User: The target is holo-[acyl-carrier-protein] synthase from Bacteroidota: MILGIGTDLVETARLARRLDDRQFLETVFTSAEIKYCLSKGHPEQHLAARFAAKEAYMKALGTGWSKHADFKEIEVQNSPEGGPLIVLSGATKRYFDKSELKDIFVSLSHTSQHAVAYIIITK

The starting minibinder is: MRVIFEFKADGLADFFAEDLQMRLNGEVDDPNFDVSKMKSADELAEAMAARAKSLAGKNVTVTIER

Co-folded model of the target and the binder:
């Protein structure tokens, strides 16, 4: 059963302006996300997609306030097949498990100017 | 009422200010930050605090002075 769906659209320029701001990046993204995205030819597009995924997750959760989710605790990883997947940690994961939620599905896309993410959470 | 945000880095503060302005100006549709459904300044302050903590975690301290 679908608990919720979320989508978010992020201008890549918001991340492009902050590519050299290590404290910003380390606060919002995991070390693995930073390493992956900075290895790409257009890091801002990949960072924007991950930021959009974190936002879309919170929208799909539908709790009103974001107090049950921390951006850094919502990690976008790549499956062995290369597609994106979400891995939760910390208090964000504990809330997900306590709420007896089942699966998180994610899809990402981007252009030079925008990134979009879709999240479906099941229960 | 004052809401005070202390970020560990100027870049975090700048990003949060941009993020908050977009929501207050209606430039972003965010059901988790819908000013039209807030019934008091306290609700707005709590929503801003929750957003800051979600974004920055331990890298922000929020004080609400009533």
């Amino acid at each position: 059963m679908i608990l919720g769906i979320g989508t978010d659209l992020v201008e890549t320029a918001r991340l492009a302006r902050r590519l050299d701001d290590r404290q910003f990046l380390e606060t919002v993204f995991t070390s693995a996300e930073i390493k992956y995205c900075l290895s790409k030819g257009h890091p801002e597009q990949h960072l924007a997609a991950r930021f959009a995924a974190k936002e879309a997750y919170m929208k799909a959760l539908g709790t009103g306030w974001s107090k049950h989710a921390d951006f850094k605790e919502i990690e976008v990883q790549n499956s062995p097949e290369g597609g994106p997947l979400i891995v939760l940690s910390g208090a964000t994961k504990r809330y997900f498990d306590k709420s007896e939620l089942k699966d998180i599905f994610v899809s990402l896309s981007h252009t030079s100017q925008h990134a979009v993410a879709y999240i479906i959470i099941t229960k | 009422m004052r809401v005070i945000f202390e970020f560990k880095a100027d870049g975090l503060a700048d990003f949060f200010a941009e993020d908050l302005q977009m929501r207050l100006n209606g430039e972003v549709d965010d059901p988790n930050f819908d000013v039209s459904k807030m019934k008091s300044a306290d609700e707005l302050a709590e929503a801003m605090a929750a957003r800051a903590k979600s974004l920055a975690g331990k890298n922000v301290t929020v004080t609400i002075e009533r």

Where does it sit?

Expert: The binder's first helix lies against target Arg14, Arg17 and Arg18 and the neighbouring Phe24 and Phe51. Its second helix meets the target stretch from Trp65 to Phe71, and the loop between the helices reaches target Met58 and Lys59. All structures and binding changes here are computed rather than measured. Each variant is built on and compared with the reference, the best design so far.

User: Binder Met22, in the first helix, rests against target Arg14. I claim p.Met22Glu makes a better binder than the reference. Agree or disagree?

Expert: Disagree; it is predicted to bind far worse. No reliable bound arrangement emerges. Glutamate could pair with arginine, but methionine's nonpolar contact may be worth more.

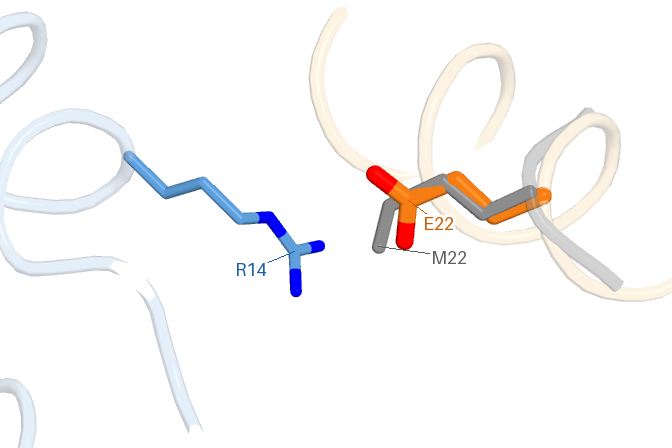
The p.Met22Glu variant is laid onto the reference pose, with the old side chain gray, the new one orange and target Arg14 blue. The close-ups each come from a single predicted structure, whose polar contacts are dashed; some don't hold up in repeat predictions, and the text doesn't count them.

User: Binder Phe15, in the same helix, nestles among target Arg14, Arg18, Phe24 and Phe51. Could p.Phe15Lys give a tighter hold?

Expert: No, the predicted hold is far looser. The binder's placement becomes uncertain, probably because lysine removes aromatic packing and brings positive charge near the arginines.

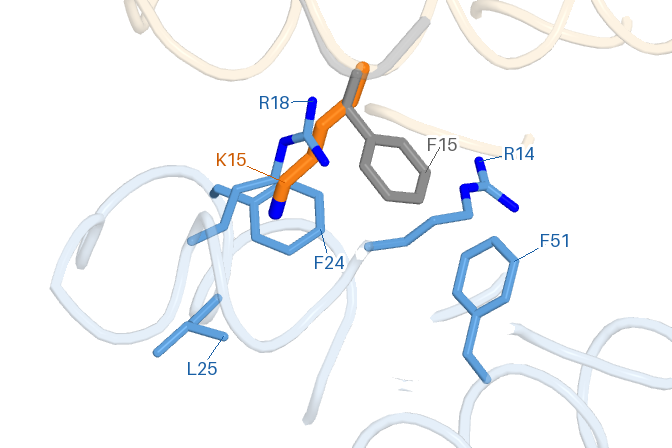
The p.Phe15Lys variant overlays the reference pose beside target Arg14, Arg18, Phe24, Leu25 and Phe51.

User: Binder Gly57, in a loop, grazes target Asp70. How does p.Gly57Asp alter recognition?

Expert: Predicted recognition worsens sharply, leaving no dependable pose. The two aspartates may repel, or the loop may need glycine's backbone freedom.

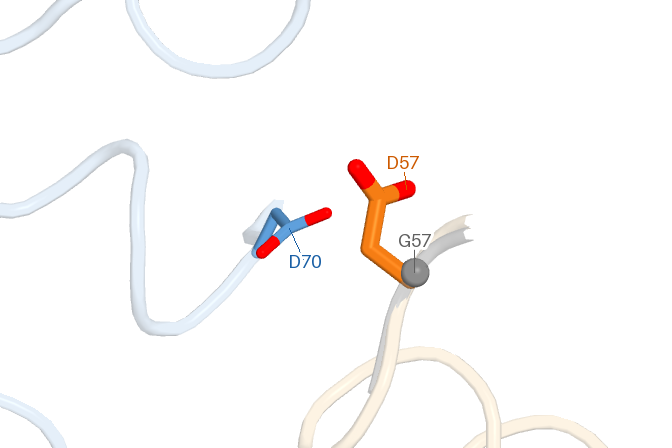
The p.Gly57Asp variant overlays the reference pose near target Asp70.

User: Binder loop residue Lys8 only brushes target Gln23. Should p.Lys8Glu go into affinity maturation?

Expert: No; it is predicted to undermine binding severely. No convincing complex forms, and so faint an original contact does not explain why.

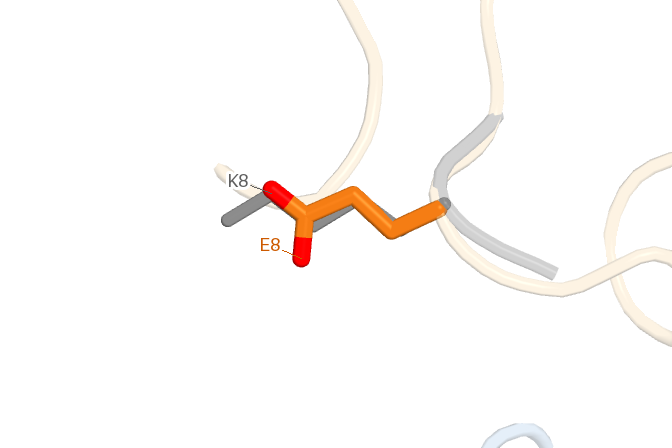
The p.Lys8Glu variant overlays the reference pose, with no target residue close enough to draw.

User: Binder Ser54, in the second helix, touches target Ser66 and Phe71 and hydrogen-bonds to the backbones of Ala69 and Phe71. Is binding worse or better with p.Ser54Glu?

Expert: Far worse, by prediction, with no trustworthy placement. A negative charge is plausibly unwelcome beside the target's nonpolar Phe71 and acidic Asp70. The starting design remains the reference.

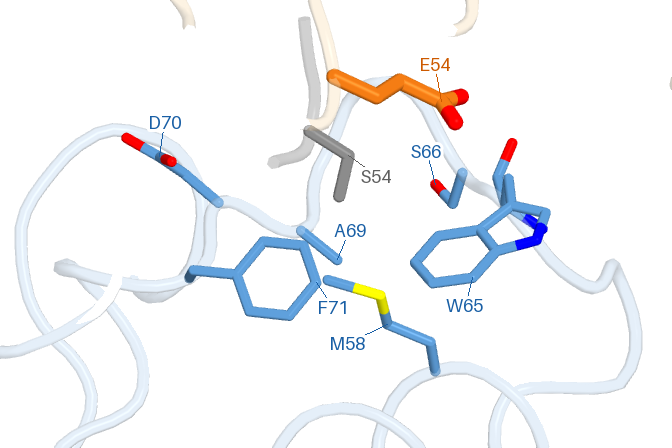
The p.Ser54Glu substitution appears with target Met58, Trp65, Ser66, Ala69, Asp70 and Phe71.

User: Binder Ala50, also in the second helix, scarcely reaches target Trp65 and Lys67. Suppose I call p.Ala50Ile the better binder. Do you agree?

Expert: I agree; it is predicted to bind better. Isoleucine packs against both residues, so its larger nonpolar side chain likely fills space that alanine leaves open. This variant becomes the reference.

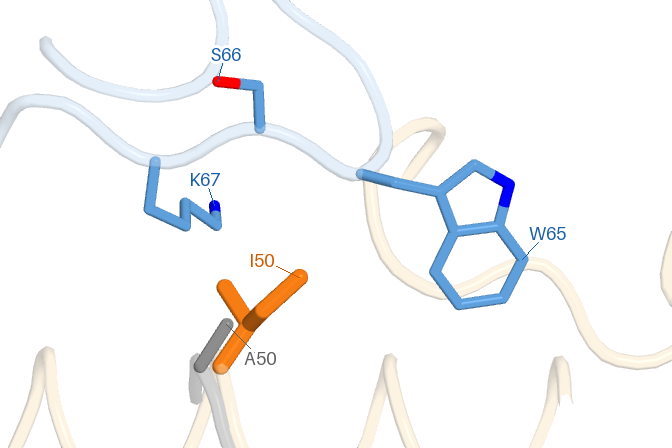
The p.Ala50Ile substitution appears with target Trp65, Ser66 and Lys67.

User: Binder loop residue Asn32 hydrogen-bonds to the backbones of target Met58 and Gly64 and leans on the latter. Could p.Asn32Leu tighten the hold?

Expert: No, the modelled hold stays similar. Leucine lies against target Met58, Lys59 and Gly62, perhaps making up in packing what it loses in hydrogen bonds. The reference keeps asparagine.

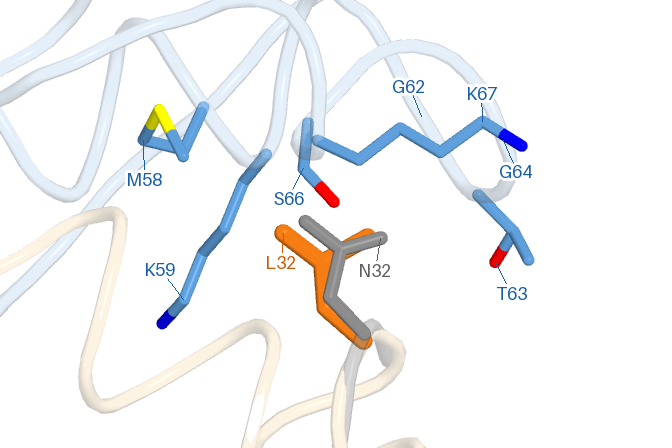
The p.Asn32Leu substitution is shown among target residues including Met58, Lys59, Gly62 and Gly64.

User: Binder Leu55, in the second helix, contacts target Phe51 and Phe71. What does p.Leu55Met do to recognition?

Expert: Predicted recognition is essentially unchanged. Methionine retains only target Phe71. Elsewhere, binder Asn32 gains a hydrogen bond to the target Thr63 backbone, while binder Ile50 loses target Trp65. These shifts may cancel out, and leucine stays.

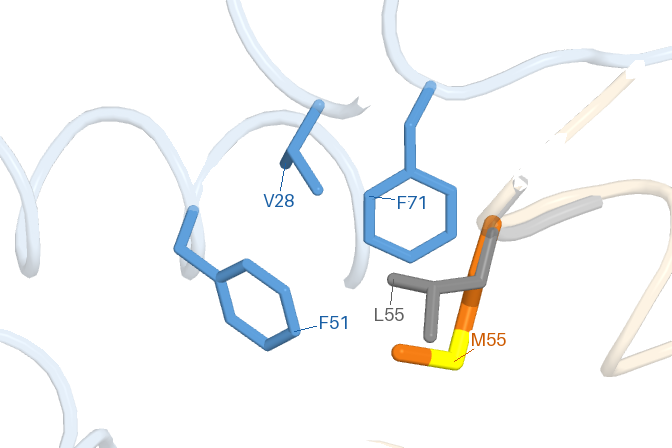
The p.Leu55Met substitution appears with target Val28, Phe51 and Phe71.

User: Binder Glu18, in the first helix, forms salt bridges with target Arg14, Arg17 and Arg18. Does p.Glu18Tyr belong in affinity maturation?

Expert: No; it is expected to weaken binding greatly. The binder has no well-defined pose, likely because neutral tyrosine cannot balance the arginines' charge. Glutamate stays.

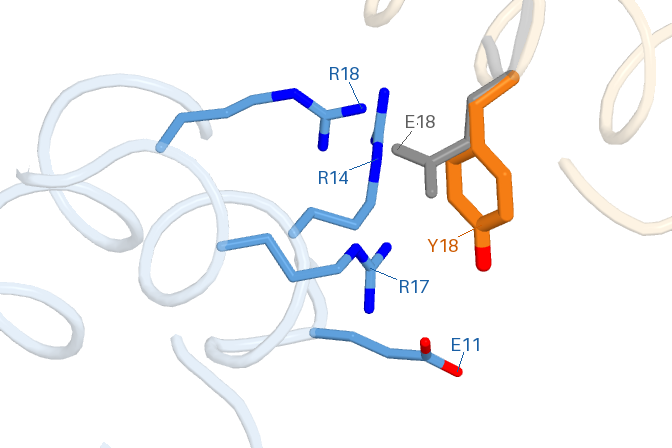
The p.Glu18Tyr variant overlays the reference pose beside target Glu11, Arg14, Arg17 and Arg18.

User: Binder Leu12, early in the first helix, sits against target Phe24 and Thr27. Is binding worse or better with p.Leu12Lys?

Expert: Much worse in the prediction, and the docking is uncertain. Burying lysine's charge against this largely nonpolar patch is probably costly, so leucine is retained.

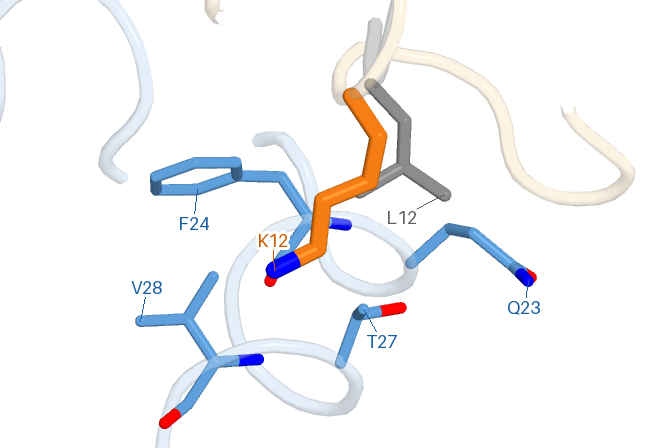
The p.Leu12Lys variant overlays the reference pose beside target Gln23, Phe24, Thr27 and Val28.

User: Binder Glu43, in the second helix, touches target Trp65. My claim is that p.Glu43Ser beats the reference. Agree or disagree?

Expert: Disagree; predicted binding is about equal. Serine makes no lasting target contact, and binder Asp30 stops packing against target Lys59, suggesting that both contacts are dispensable. The reference stands.

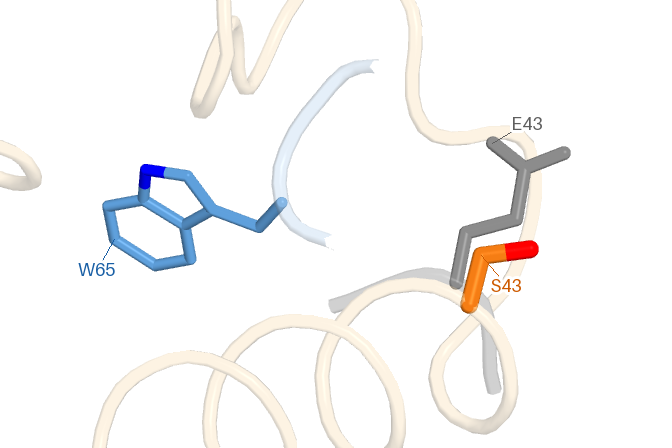
The p.Glu43Ser substitution appears with target Trp65.

User: Binder Phe15 has its ring among target Arg14, Arg18, Phe24 and Phe51. Could p.Phe15Ser give a firmer hold?

Expert: No, the computed hold is much looser, without a credible pose. Since small, neutral serine fares badly just as lysine does, losing the ring's packing seems to be the shared cause. Phenylalanine stays.

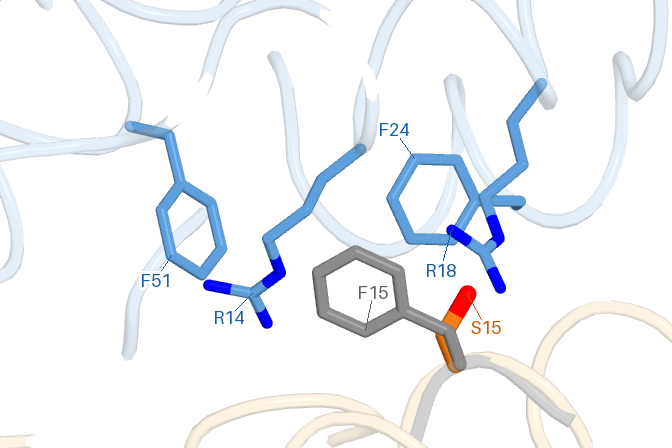
The p.Phe15Ser variant overlays the reference pose beside target Arg14, Arg18, Phe24 and Phe51.

User: Binder Met22 still rests against target Arg14. How does p.Met22Glu alter recognition now that the binder carries Ile50?

Expert: Predicted recognition worsens, so methionine stays. This time a pose emerges, with glutamate salt-bridging target Arg14. Binder Pro31 and Asn32 gain hydrogen bonds to target Thr63, while binder Asp30 and Ile50 lose packing against target Lys59 and Trp65, respectively. A salt bridge, which costs both partners some contact with water, apparently does not repay the lost packing.

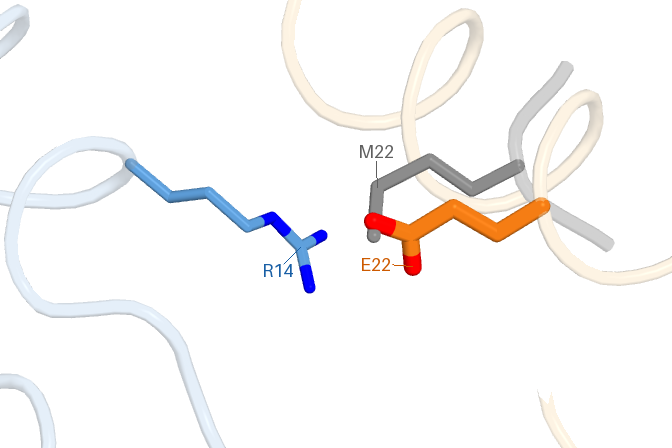
The p.Met22Glu substitution appears with target Arg14.

User: Binder loop residue Ala9 lies against target Gln23. Should p.Ala9Ser go into affinity maturation?

Expert: Yes; it is predicted to boost binding, and it joins Ile50 in the reference. Serine touches the same glutamine, so the contacts do not explain the gain.

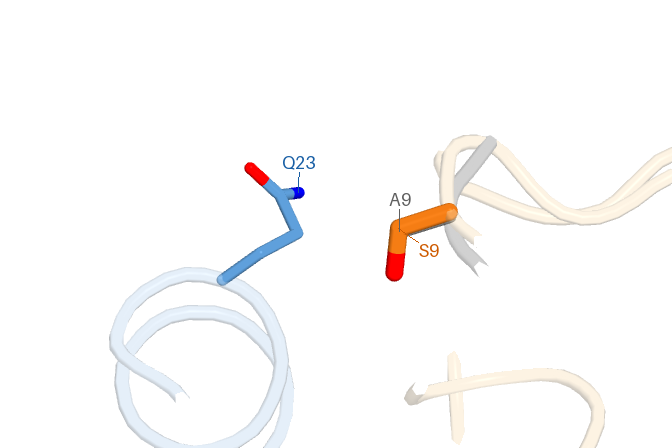
The p.Ala9Ser substitution appears with target Gln23.

User: Binder Asp19, in the first helix, salt-bridges target Arg14 but lies near the like-charged target Glu55. Is binding worse or better with p.Asp19Glu?

Expert: Neither; the prediction is about the same. Glutamate keeps both the attraction and the repulsion while adding packing against target Arg14 and Phe51. Binder Ala47 now touches target Trp65, but binder Asp29 loses its backbone hydrogen bond to target Lys59. The trade looks even, and aspartate stays.

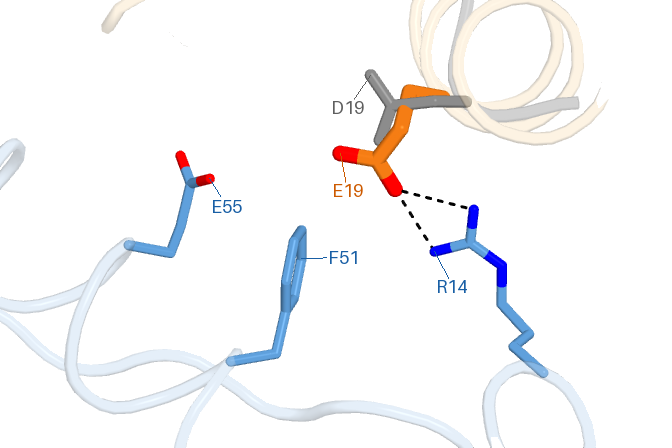
The p.Asp19Glu substitution appears with target Arg14, Phe51 and Glu55.

User: Binder Ser54 hydrogen-bonds to the target Ala69 backbone and, through its own backbone, to that of target Phe71. I propose that p.Ser54Leu binds better than the reference. Agree or disagree?

Expert: Agree; modelled binding improves, making this the new reference. Leucine keeps the backbone bond to target Phe71 and packs against Met58, Ala69, Asp70 and Phe71. Binder Asn32 also gains contact with target Gly62 and a hydrogen bond to Thr63, while binder Pro31 leaves target Lys59. Filling this mostly nonpolar hollow probably outweighs the lost bond to target Ala69.

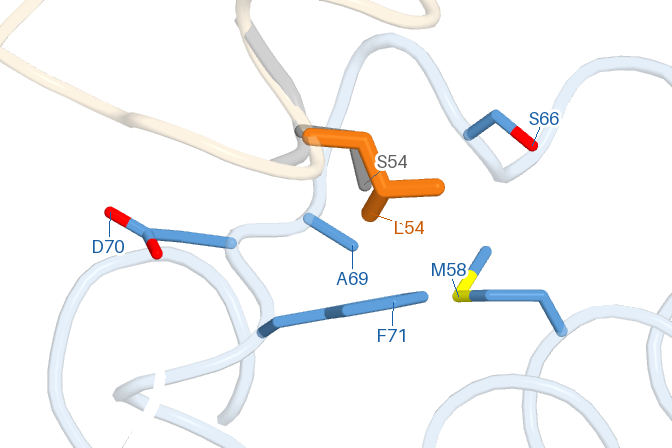
The p.Ser54Leu substitution appears with target Met58, Ser66, Ala69, Asp70 and Phe71.

User: Binder Gly11, in the first helix, just skims target Asp21. Could p.Gly11Arg tighten the hold?

Expert: No, the predicted hold is looser. Arginine forms salt bridges with target Asp20 and Asp21, but binder Ser9 loses target Gln23, and binder Asp14 loses its salt bridge with target Arg18. The new pairing may cost more in neighbouring contacts than it adds. Glycine stays.

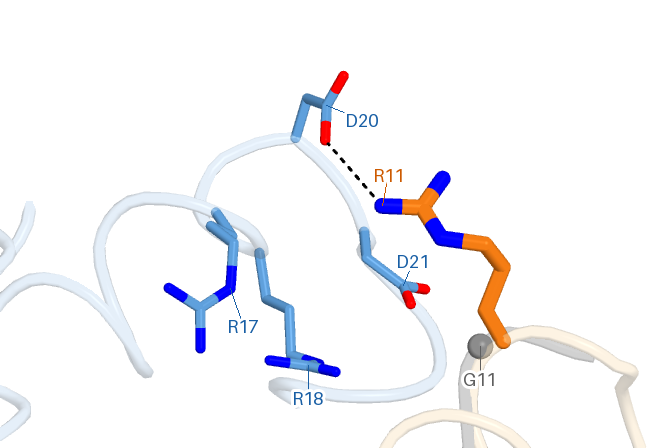
The p.Gly11Arg substitution appears with target Arg17, Arg18, Asp20 and Asp21.

User: Binder Leu54 sits among target Met58, Ala69, Asp70 and Phe71. How does p.Leu54Glu affect recognition?

Expert: Predicted recognition becomes far worse, so leucine stays. Glutamate keeps the contacts with target Met58 and Phe71, including the backbone bond, and hydrogen-bonds to Ser66. Packing against target Ala69 and Asp70 disappears, and binder Ile50 loses target Ser66. As with p.Ser54Glu, the likely problem is negative charge in a nonpolar spot beside an aspartate.

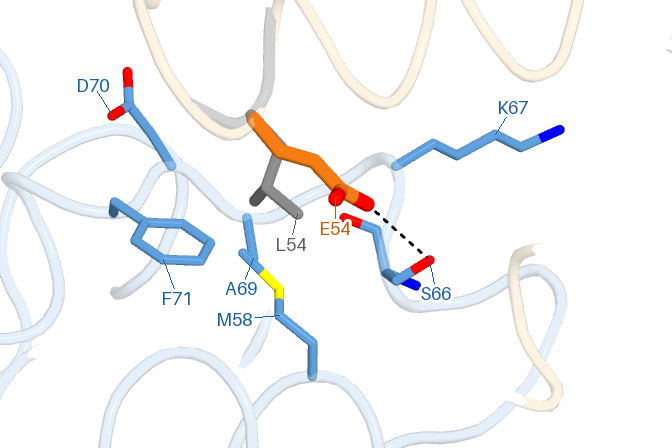
The p.Leu54Glu substitution appears with target Met58, Ser66, Lys67, Ala69, Asp70 and Phe71.

User: Which design is best overall?

Expert: It is p.Ala9Ser/p.Ala50Ile/p.Ser54Leu, predicted to bind far better than the start, with a confidently modelled interface. Its sequence is: MRVIFEFKSDGLADFFAEDLQMRLNGEVDDPNFDVSKMKSADELAEAMAIRAKLLAGKNVTVTIER

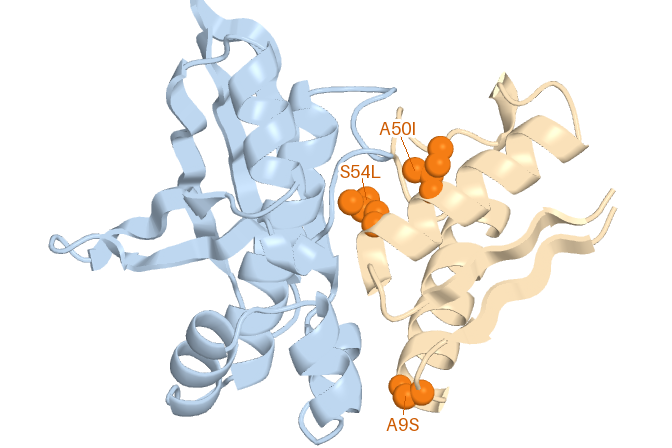
The whole final complex shows the target in pale blue and the binder in pale orange, with the side chains from p.Ala9Ser/p.Ala50Ile/p.Ser54Leu as orange spheres.

User: What does this target want from a binder?

Expert: The predictions favor nonpolar packing from both helices, supported by a well-placed acid. In the binder's first helix, that means aromatic Phe15 and aliphatic Leu12 on the patch around target Phe24, Met22 against target Arg14, and acidic Glu18 facing the arginine cluster. In the second, it means bulky nonpolar side chains: Ile50 against the target loop at Lys67, and Leu54 against target Met58 and Phe71. Serine is favored over alanine at binder position 9, while positions 19, 32, 43 and 55 tolerate the substitutions tried without gaining from them.

The predictions argue against lysine at binder positions 12 and 15, glutamate at 22 and 54, and giving up the ring at 15 or the charge at 18. They also favor keeping binder Lys8, Gly11 and Gly57, however little these touch the target. A new salt bridge alone is no reason to expect tighter binding when it displaces existing contacts.